# Designing a minibinder against YtxC

This site on YtxC, a sporulation protein from Bacillaceae, mixes hydrophobic helical surface with acidic side chains and polar loops. A binder must cover the nonpolar parts while giving polar groups partners to replace the water it displaces.

Target sequence: MIEIQFHDQKDALRFLRILKKQVKYAESFDRMDDDNKCIIVKTDGSSKEIKKCLTAFILHIKTDDWAREILKNRYFYMDELEQRSILEILHSLVEEEREGLTTLTKEINIKSCLTECMNNFIIEQHKEFSFDSFVTFRLKSFIGKLIKYIELSIDEYKMEQEYQVFIHTLRNSLSKKAAKVNHIHVLIDLEIQFFDTEYREIPQQELMMLYDQKNVVSSTHYIDPYSLGPLLALAPKTIFLYTEDRELPIVRTILNIFEERVQLLEKEQFFLRISTQTEMK

Starting binder, 67 residues in three helices: HRFRKLTPEQREELEYLISELLDFIESGGIDDSDKLINFMIRLLDIAKGEVDLYEIFRAQYRRRKRQ

Folding the sequences together gives this model.
Amino acid sequence: MIEIQFHDQKDALRFLRILKKQVKYAESFDRMDDDNKCIIVKTDGSSKEIKKCLTAFILHIKTDDWAREILKNRYFYMDELEQRSILEILHSLVEEEREGLTTLTKEINIKSCLTECMNNFIIEQHKEFSFDSFVTFRLKSFIGKLIKYIELSIDEYKMEQEYQVFIHTLRNSLSKKAAKVNHIHVLIDLEIQFFDTEYREIPQQELMMLYDQKNVVSSTHYIDPYSLGPLLALAPKTIFLYTEDRELPIVRTILNIFEERVQLLEKEQFFLRISTQTEMK
Amino acid sequence: HRFRKLTPEQREELEYLISELLDFIESGGIDDSDKLINFMIRLLDIAKGEVDLYEIFRAQYRRRKRQ
Repeated sequence: MIEIQFHDQKDALRFLRILKKQVKYAESFDRMDDDNKCIIVKTDGSSKEIKKCLTAFILHIKTDDWAREILKNRYFYMDELEQRSILEILHSLVEEEREGLTTLTKEINIKSCLTECMNNFIIEQHKEFSFDSFVTFRLKSFIGKLIKYIELSIDEYKMEQEYQVFIHTLRNSLSKKAAKVNHIHVLIDLEIQFFDTEYREIPQQELMMLYDQKNVVSSTHYIDPYSLGPLLALAPKTIFLYTEDRELPIVRTILNIFEERVQLLEKEQFFLRISTQTEMK
Repeated sequence: HRFRKLTPEQREELEYLISELLDFIESGGIDDSDKLINFMIRLLDIAKGEVDLYEIFRAQYRRRKRQ
């Protein structure tokens, strides 16, 4: 039998729930130690089984508790929705799933740090240890790495907030710009093609005249076939966007900038619409 | 889709423009709508649909924080 002391009843009960799924016998009881109330979790689990449960408890429960405490007390993030947003980013870093940061998180490797701390920890049969003492004296390296991940998560959260300010400002700027056309048809195929309200393709030379400002064309005297510049210059009230693949980066960029102005359509619908227009004439 | 990959020179220019855009935002220049739209036209002309706007912004923001 091994006994584990907890200062916090909530911690003891949550750990007990994890432990009961892994071992035959696990129970908790209250104890007074020198006028201090604590909770004892008693179990017949092996050292290996207890370490597995401790690892799960720390990664999936205590990491959130500690991160919320650090966000609140050290970084003054008091709002619950804001804390949830930062914790979602934190979880993505711990799982090494944050795009563009996997090399950094693999280098820090917080999970490997916790595994090493557990491997070095000796649990003796018929002895008692304190969870809170284990955290204080054995997990300093893990907590240090957790603080680094929290700081990265805050930076990522600030970046996402700055992007939203930027994109909303861009959208507002476009809404103030006088629309040069009521609507435009945009066909995404091998390249981007622009069509006027009568389904006539707008030639490249006419598109270049929309760049009446010298600082818009930085390196060449022509518009790249995949340039979005004409859409920003025309500031259309409505964009009919025809594509086979809604997940294309150019499609996502158009949707991000123009938002509700875009009607997303299948490529076949373009040819149906042009056919109907021709028949009416 | 037949997107051309960015050359190293095009990537360097893109990174420079995004850095200038972030500086422009920080200085309060974002209230100049024509300048903001012109920055965006230049930026998207270089990006050529290879990456979306958020991915470009994120990559450069991270570079600035790590330096």

All structures and changes in binding described here come from computation, not experiment. Each variant is made from the reference, the best design so far, and compared with it. Residues numbered up to 67 are the binder's, and higher numbers are the target's.

## The helical face and the acidic patch

The first substitution is I30D, at a loop isoleucine that rests against target T169. It makes for an essentially unchanged binder in the prediction and is not kept. Aspartate still touches T169, suggesting that this contact does not require a hydrophobic side chain.

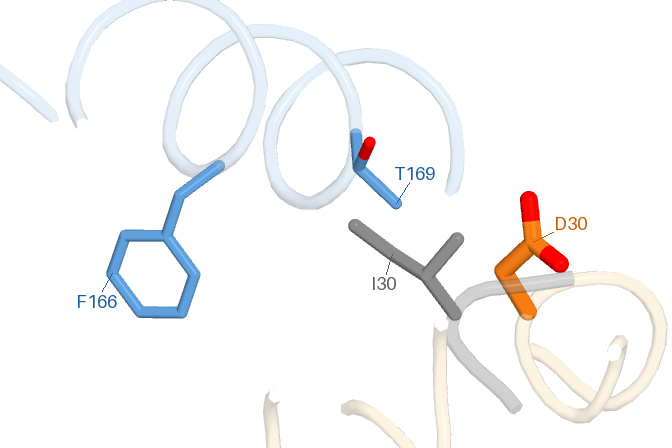
I30D near target F166 and T169, with the old side chain gray, the new one orange and target residues blue. Throughout, dashed lines are the polar contacts of just the one model drawn; the text goes by what most predictions agree on, which may be fewer bonds.

Y54R replaces a helix 3 tyrosine that lies against M159, E160 and Y163 and hydrogen-bonds to E160. Our model estimates that binding hardly changes, so the reference stays. Arginine keeps the Y163 contact and forms a salt bridge with E160, perhaps offsetting the lost packing on M159.

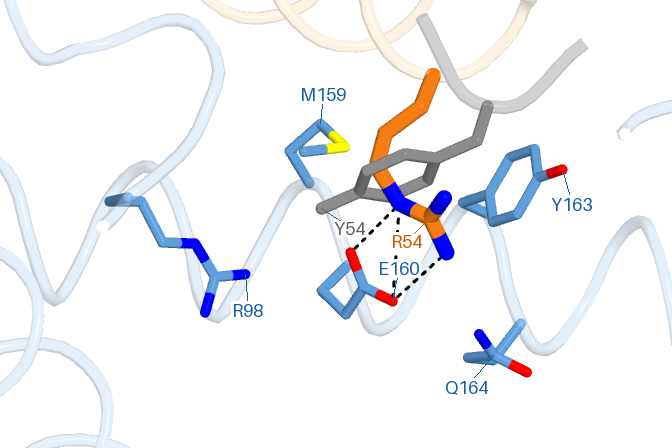
Y54R beside target M159, E160 and Y163.

D45N and F57Y alter a helix 2 aspartate that hydrogen-bonds to S227 and a helix 3 ring seated among M159, E162, Y163 and F166. The pair is predicted to render the binder far less potent and is dropped. The model cannot place this variant reliably, so no contacts show which substitution is responsible.

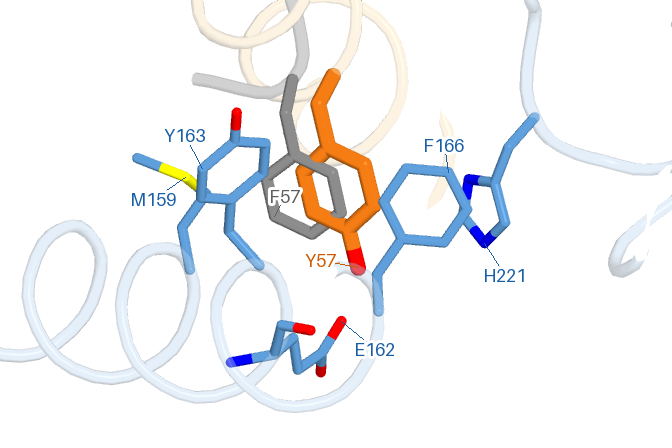
F57Y among target M159, E162, Y163 and F166.

The next variant combines E50D, at a loop residue that grazes P249, with Y54R, at the tyrosine beside E160. The computed verdict is reduced binding, and the reference stands. D50 still grazes P249 and R54 again pairs with E160, so the local contacts do not explain the decline.

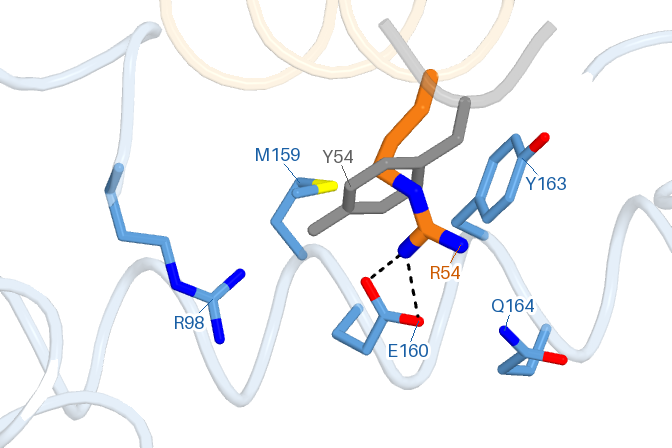
Y54R with target M159, E160, Y163 and Q164.

L53A and R62S shorten two helix 3 residues: a leucine touching F166 and I257, and an arginine that pairs with E156 and contacts E99 and L101. This variant is predicted to be a far weaker binder and is discarded. No dependable pose emerges, and lost hydrophobic packing, lost charge pairing or both could be the cause.

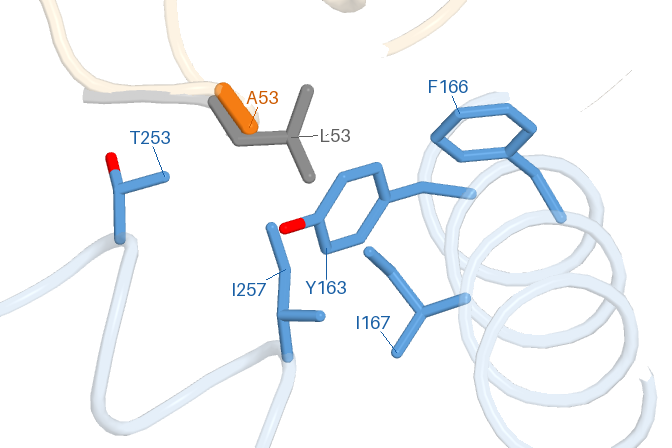
L53A near target F166, T253 and I257.

## Helices 1 and 2 and the binder's loops

L21M changes a helix 1 contact with F166, while N38L replaces a helix 2 asparagine that hydrogen-bonds to Q213 and touches V216. Against the target, the pair makes for a better binder in the prediction, and this variant becomes the reference. M21 reaches both F166 and L170, L38 lies against K214, and binder L22 also meets F166. Broader nonpolar coverage may explain the gain, though neither substitution can be credited alone.

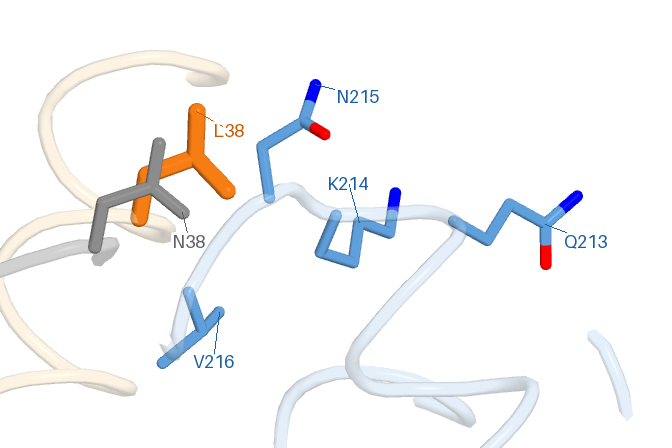
N38L beside target Q213, K214 and V216.

F3R and K48G alter two loop residues, a phenylalanine against E191, I192 and I250 and a lysine against D224. Our model estimates that they greatly diminish binding, and neither is kept. Both positions lose steady contact with the target, and glycine may also loosen its loop.

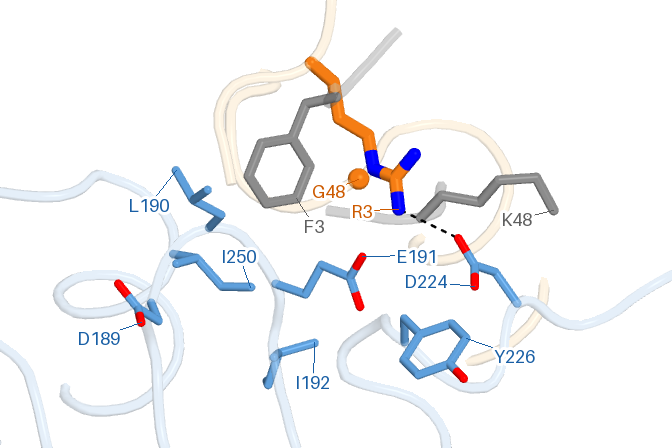
F3R and K48G with target E191, I192, D224 and I250.

F3R next comes with I41A, at a helix 2 isoleucine surrounded by Y211, V216, L232 and A233. By the prediction, these may render the binder less potent than the reference, which stays. R3 again finds no stable partner, A41 only brushes G229 and L232, and the binder shifts on the target. Lost hydrophobic bulk at either position could be responsible.

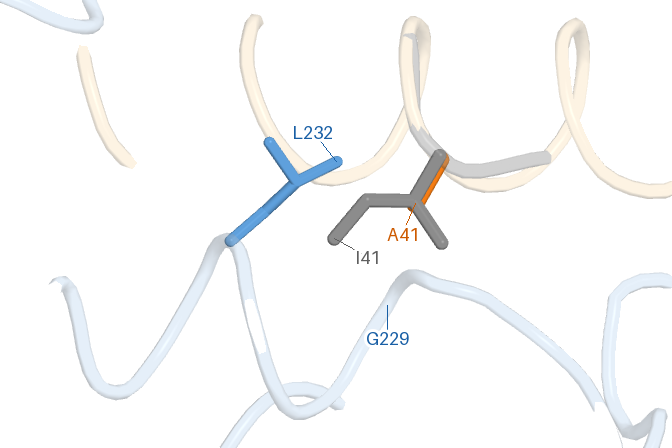
I41A near target G229 and L232, with the old binder laid onto the new pose.

R2I and L44I change an arginine that skims L190 and a helix 2 leucine that touches L228 and L232. The modelled verdict is reduced binding, so both are dropped. I2 gains contacts with L190 and Y226, but I44 loses L232. The β-branched isoleucine may fit this surface less well than leucine, although its effect is not isolated.

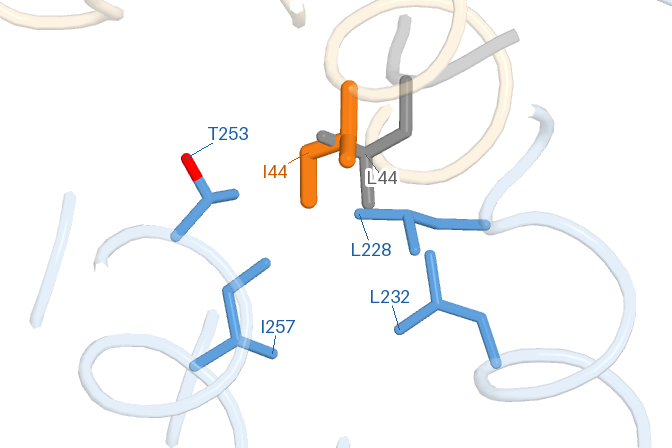
L44I beside target L228 and L232.

## The target helix from M159 to T169

E50D and Y54R return, now alongside M21 and L38, with E50 again just reaching P249 and Y54 lying on M159, E160 and Y163. This variant is predicted to be a stronger binder and becomes the reference. R54 pairs with E160 and touches Y163, while D50 has no lasting target contact. Arginine suits the acidic patch, but it makes the same contacts when this pair weakens the starting design's predicted binding. The effect appears to depend on background in a way the contacts do not explain.

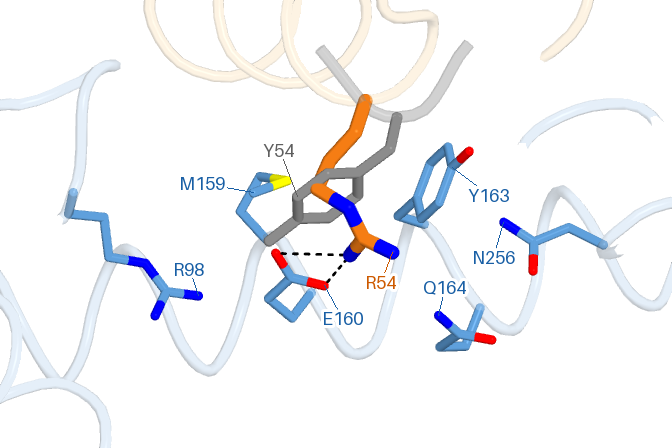
Y54R near target E160, Y163 and N256.

M21L restores leucine at the helix 1 contact with F166, and I25R replaces an isoleucine resting on T169. Together they make for a much worse binder in the model and are rejected. L21 still touches F166, whereas R25 leaves T169 for V165.

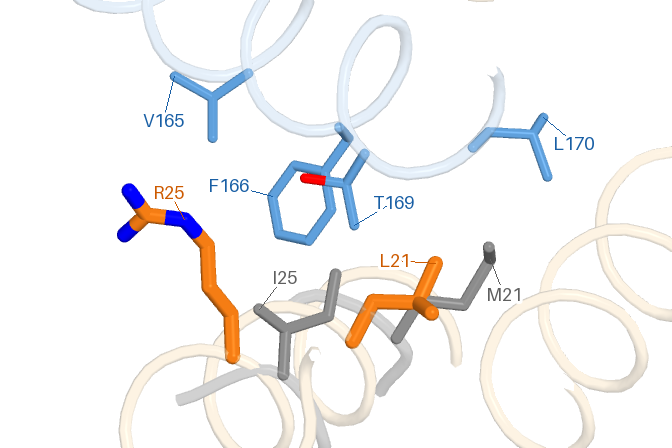
I25R and M21L with target V165, F166, T169 and L170.

I25R alone changes the same T169 contact while leaving M21 in place. Our model estimates that it sharply diminishes binding, so the reference holds. R25 touches V165 and gains a salt bridge with E162, but binder F3 loses I188 and I192, as in the previous variant. The arginine is thus enough for a large predicted loss, probably because a new ion pair cannot replace compact nonpolar packing here.

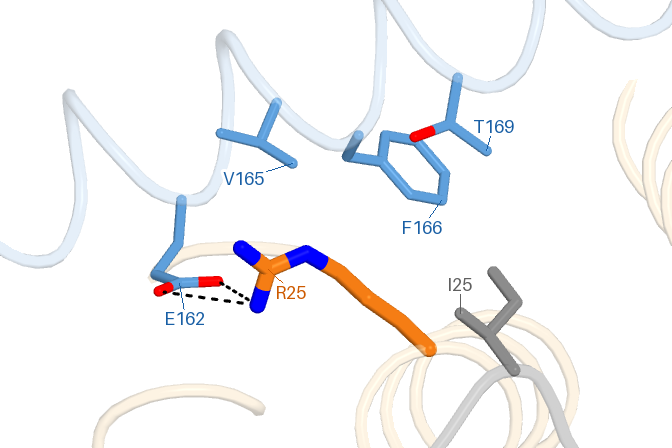
I25R among target E162, V165, F166 and T169.

## Helix 2, its following loop and helix 3

F39Y adds a hydroxyl to a helix 2 ring with no persistent target contact. It is expected to leave the binder about equally potent and is not adopted. Tyrosine likewise stays clear of the target, which probably explains the tolerance.

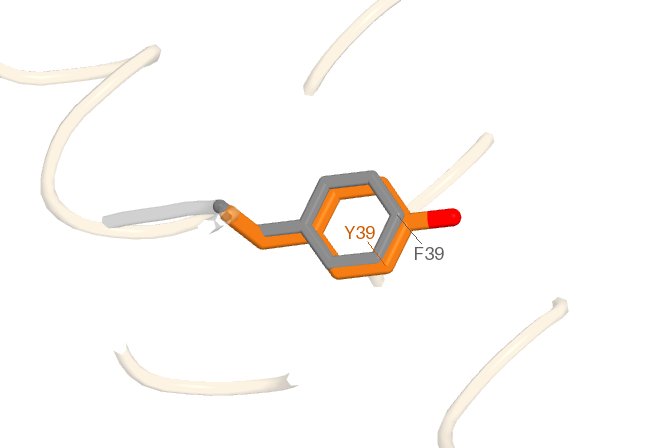
F39Y, with no target residue close enough to be drawn.

K48Y replaces the loop lysine, which in this reference forms a salt bridge with D224. The predicted verdict is greatly reduced binding, and lysine stays. Tyrosine lies against D224 and Y226 but cannot pair charges, suggesting that packing alone is not enough at this position.

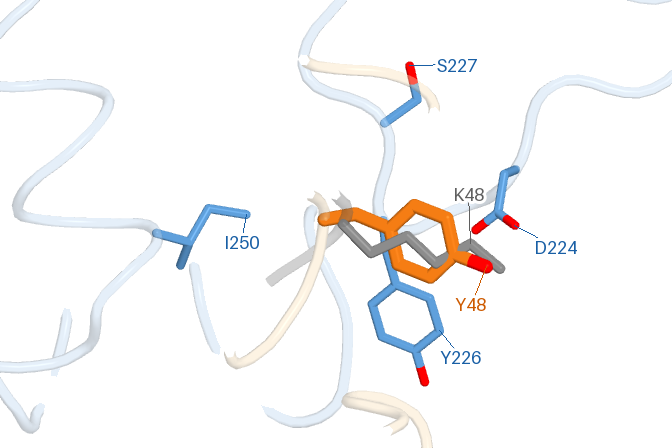
K48Y beside target D224, Y226 and S227.

F57I removes the helix 3 ring that spans M159, E162, Y163 and F166. This variant is computed to be a much weaker binder and is set aside. Isoleucine keeps the other partners but loses M159, and binder L22 comes away from F166. The site seems to need the breadth of phenylalanine as well as its hydrophobicity.

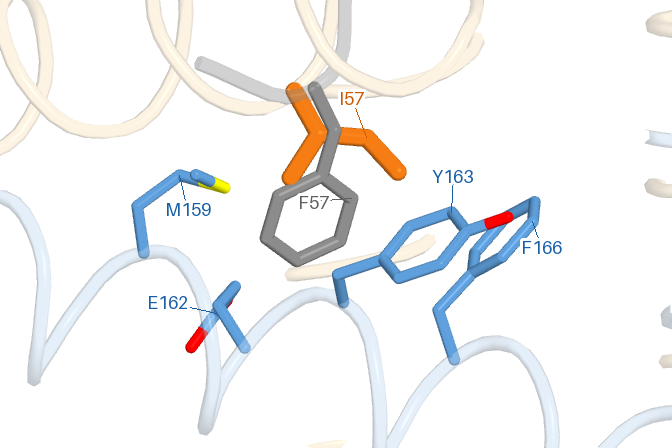
F57I among target M159, E162, Y163 and F166.

## The N-terminus and the target segment from K214 to S227

H1S and L38D change the terminal histidine, which touches L248, and a leucine that now only skims N215 and V216. They make for a practically unchanged binder in the prediction and are not carried forward. S1 still meets L248 and D38 lightly brushes K214 and V216, so both positions appear permissive in this background.

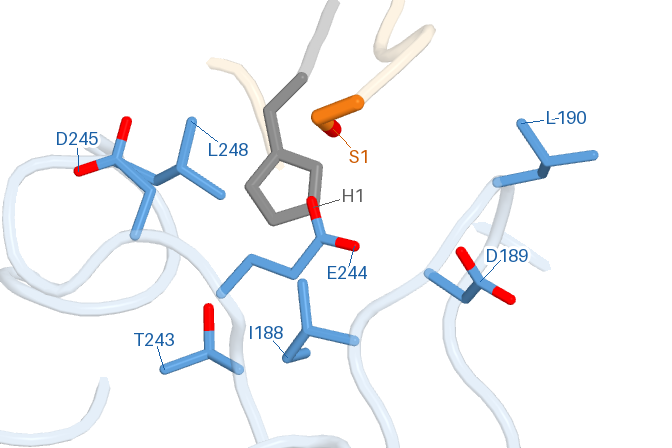
H1S near target L190 and L248.

D45N, now on its own, neutralizes the helix 2 aspartate that hydrogen-bonds to S227. Our model estimates that it boosts binding, and the variant becomes the reference. N45 hydrogen-bonds to the backbone of Y222 and D224 and rests against I223. The likely advantage is that an amide can donate hydrogen bonds and brings no negative charge near D224. This casts suspicion on F57Y in the earlier pairing, although the background differs.

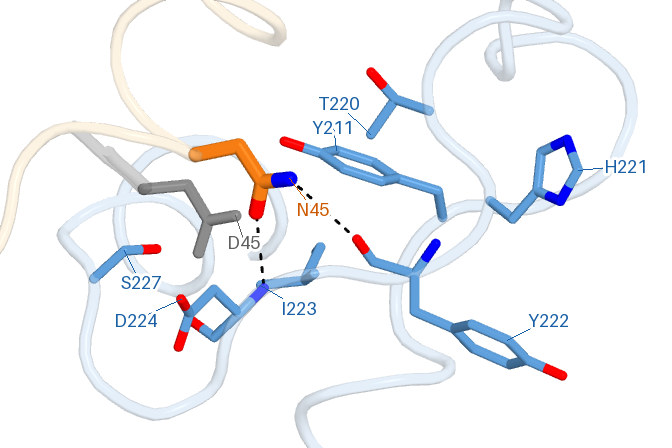
D45N with target Y222, I223, D224 and S227.

## The whole interface

The best design carries L21M, N38L, D45N, E50D and Y54R. It is predicted to bind far better than the starting design, with a confidently modelled interface.

Final sequence: HRFRKLTPEQREELEYLISEMLDFIESGGIDDSDKLILFMIRLLNIAKGDVDLREIFRAQYRRRKRQ

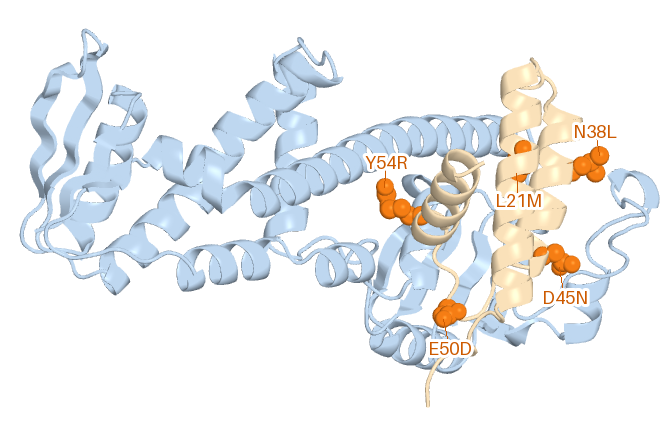
The final complex, with the target pale blue, the binder pale orange and side chains that differ from the start as orange spheres.

The predictions favor a hydrophobic center. Binder M21, L22 and I25 cover target F166 and T169, F57 spans M159 to F166, and L53 meets I257. I41 and L44 fill the surface around L232, while F3 lies against I250 and the loop around L190. Single substitutions support I25 and F57, whereas the evidence for the others comes from contacts or paired changes.

Around this center, the predictions favor cationic side chains facing target acids, notably K48 at D224, and a neutral amide at position 45 for the target's backbone. R62 pairs with E156, and R54 with E160, although the benefit of R54 together with D50 depends on the rest of the binder. Positions 1, 30, 38 and 39 tolerate the changes tried late or singly.

The model argues against arginine at 25, isoleucine at 57 and giving up the lysine at 48. Less directly, it disfavors arginine at 3, alanine at 41 or 53, isoleucine at 44, tyrosine at 57 and serine at 62. An added salt bridge is not expected to make up for disrupted hydrophobic packing on helix 1.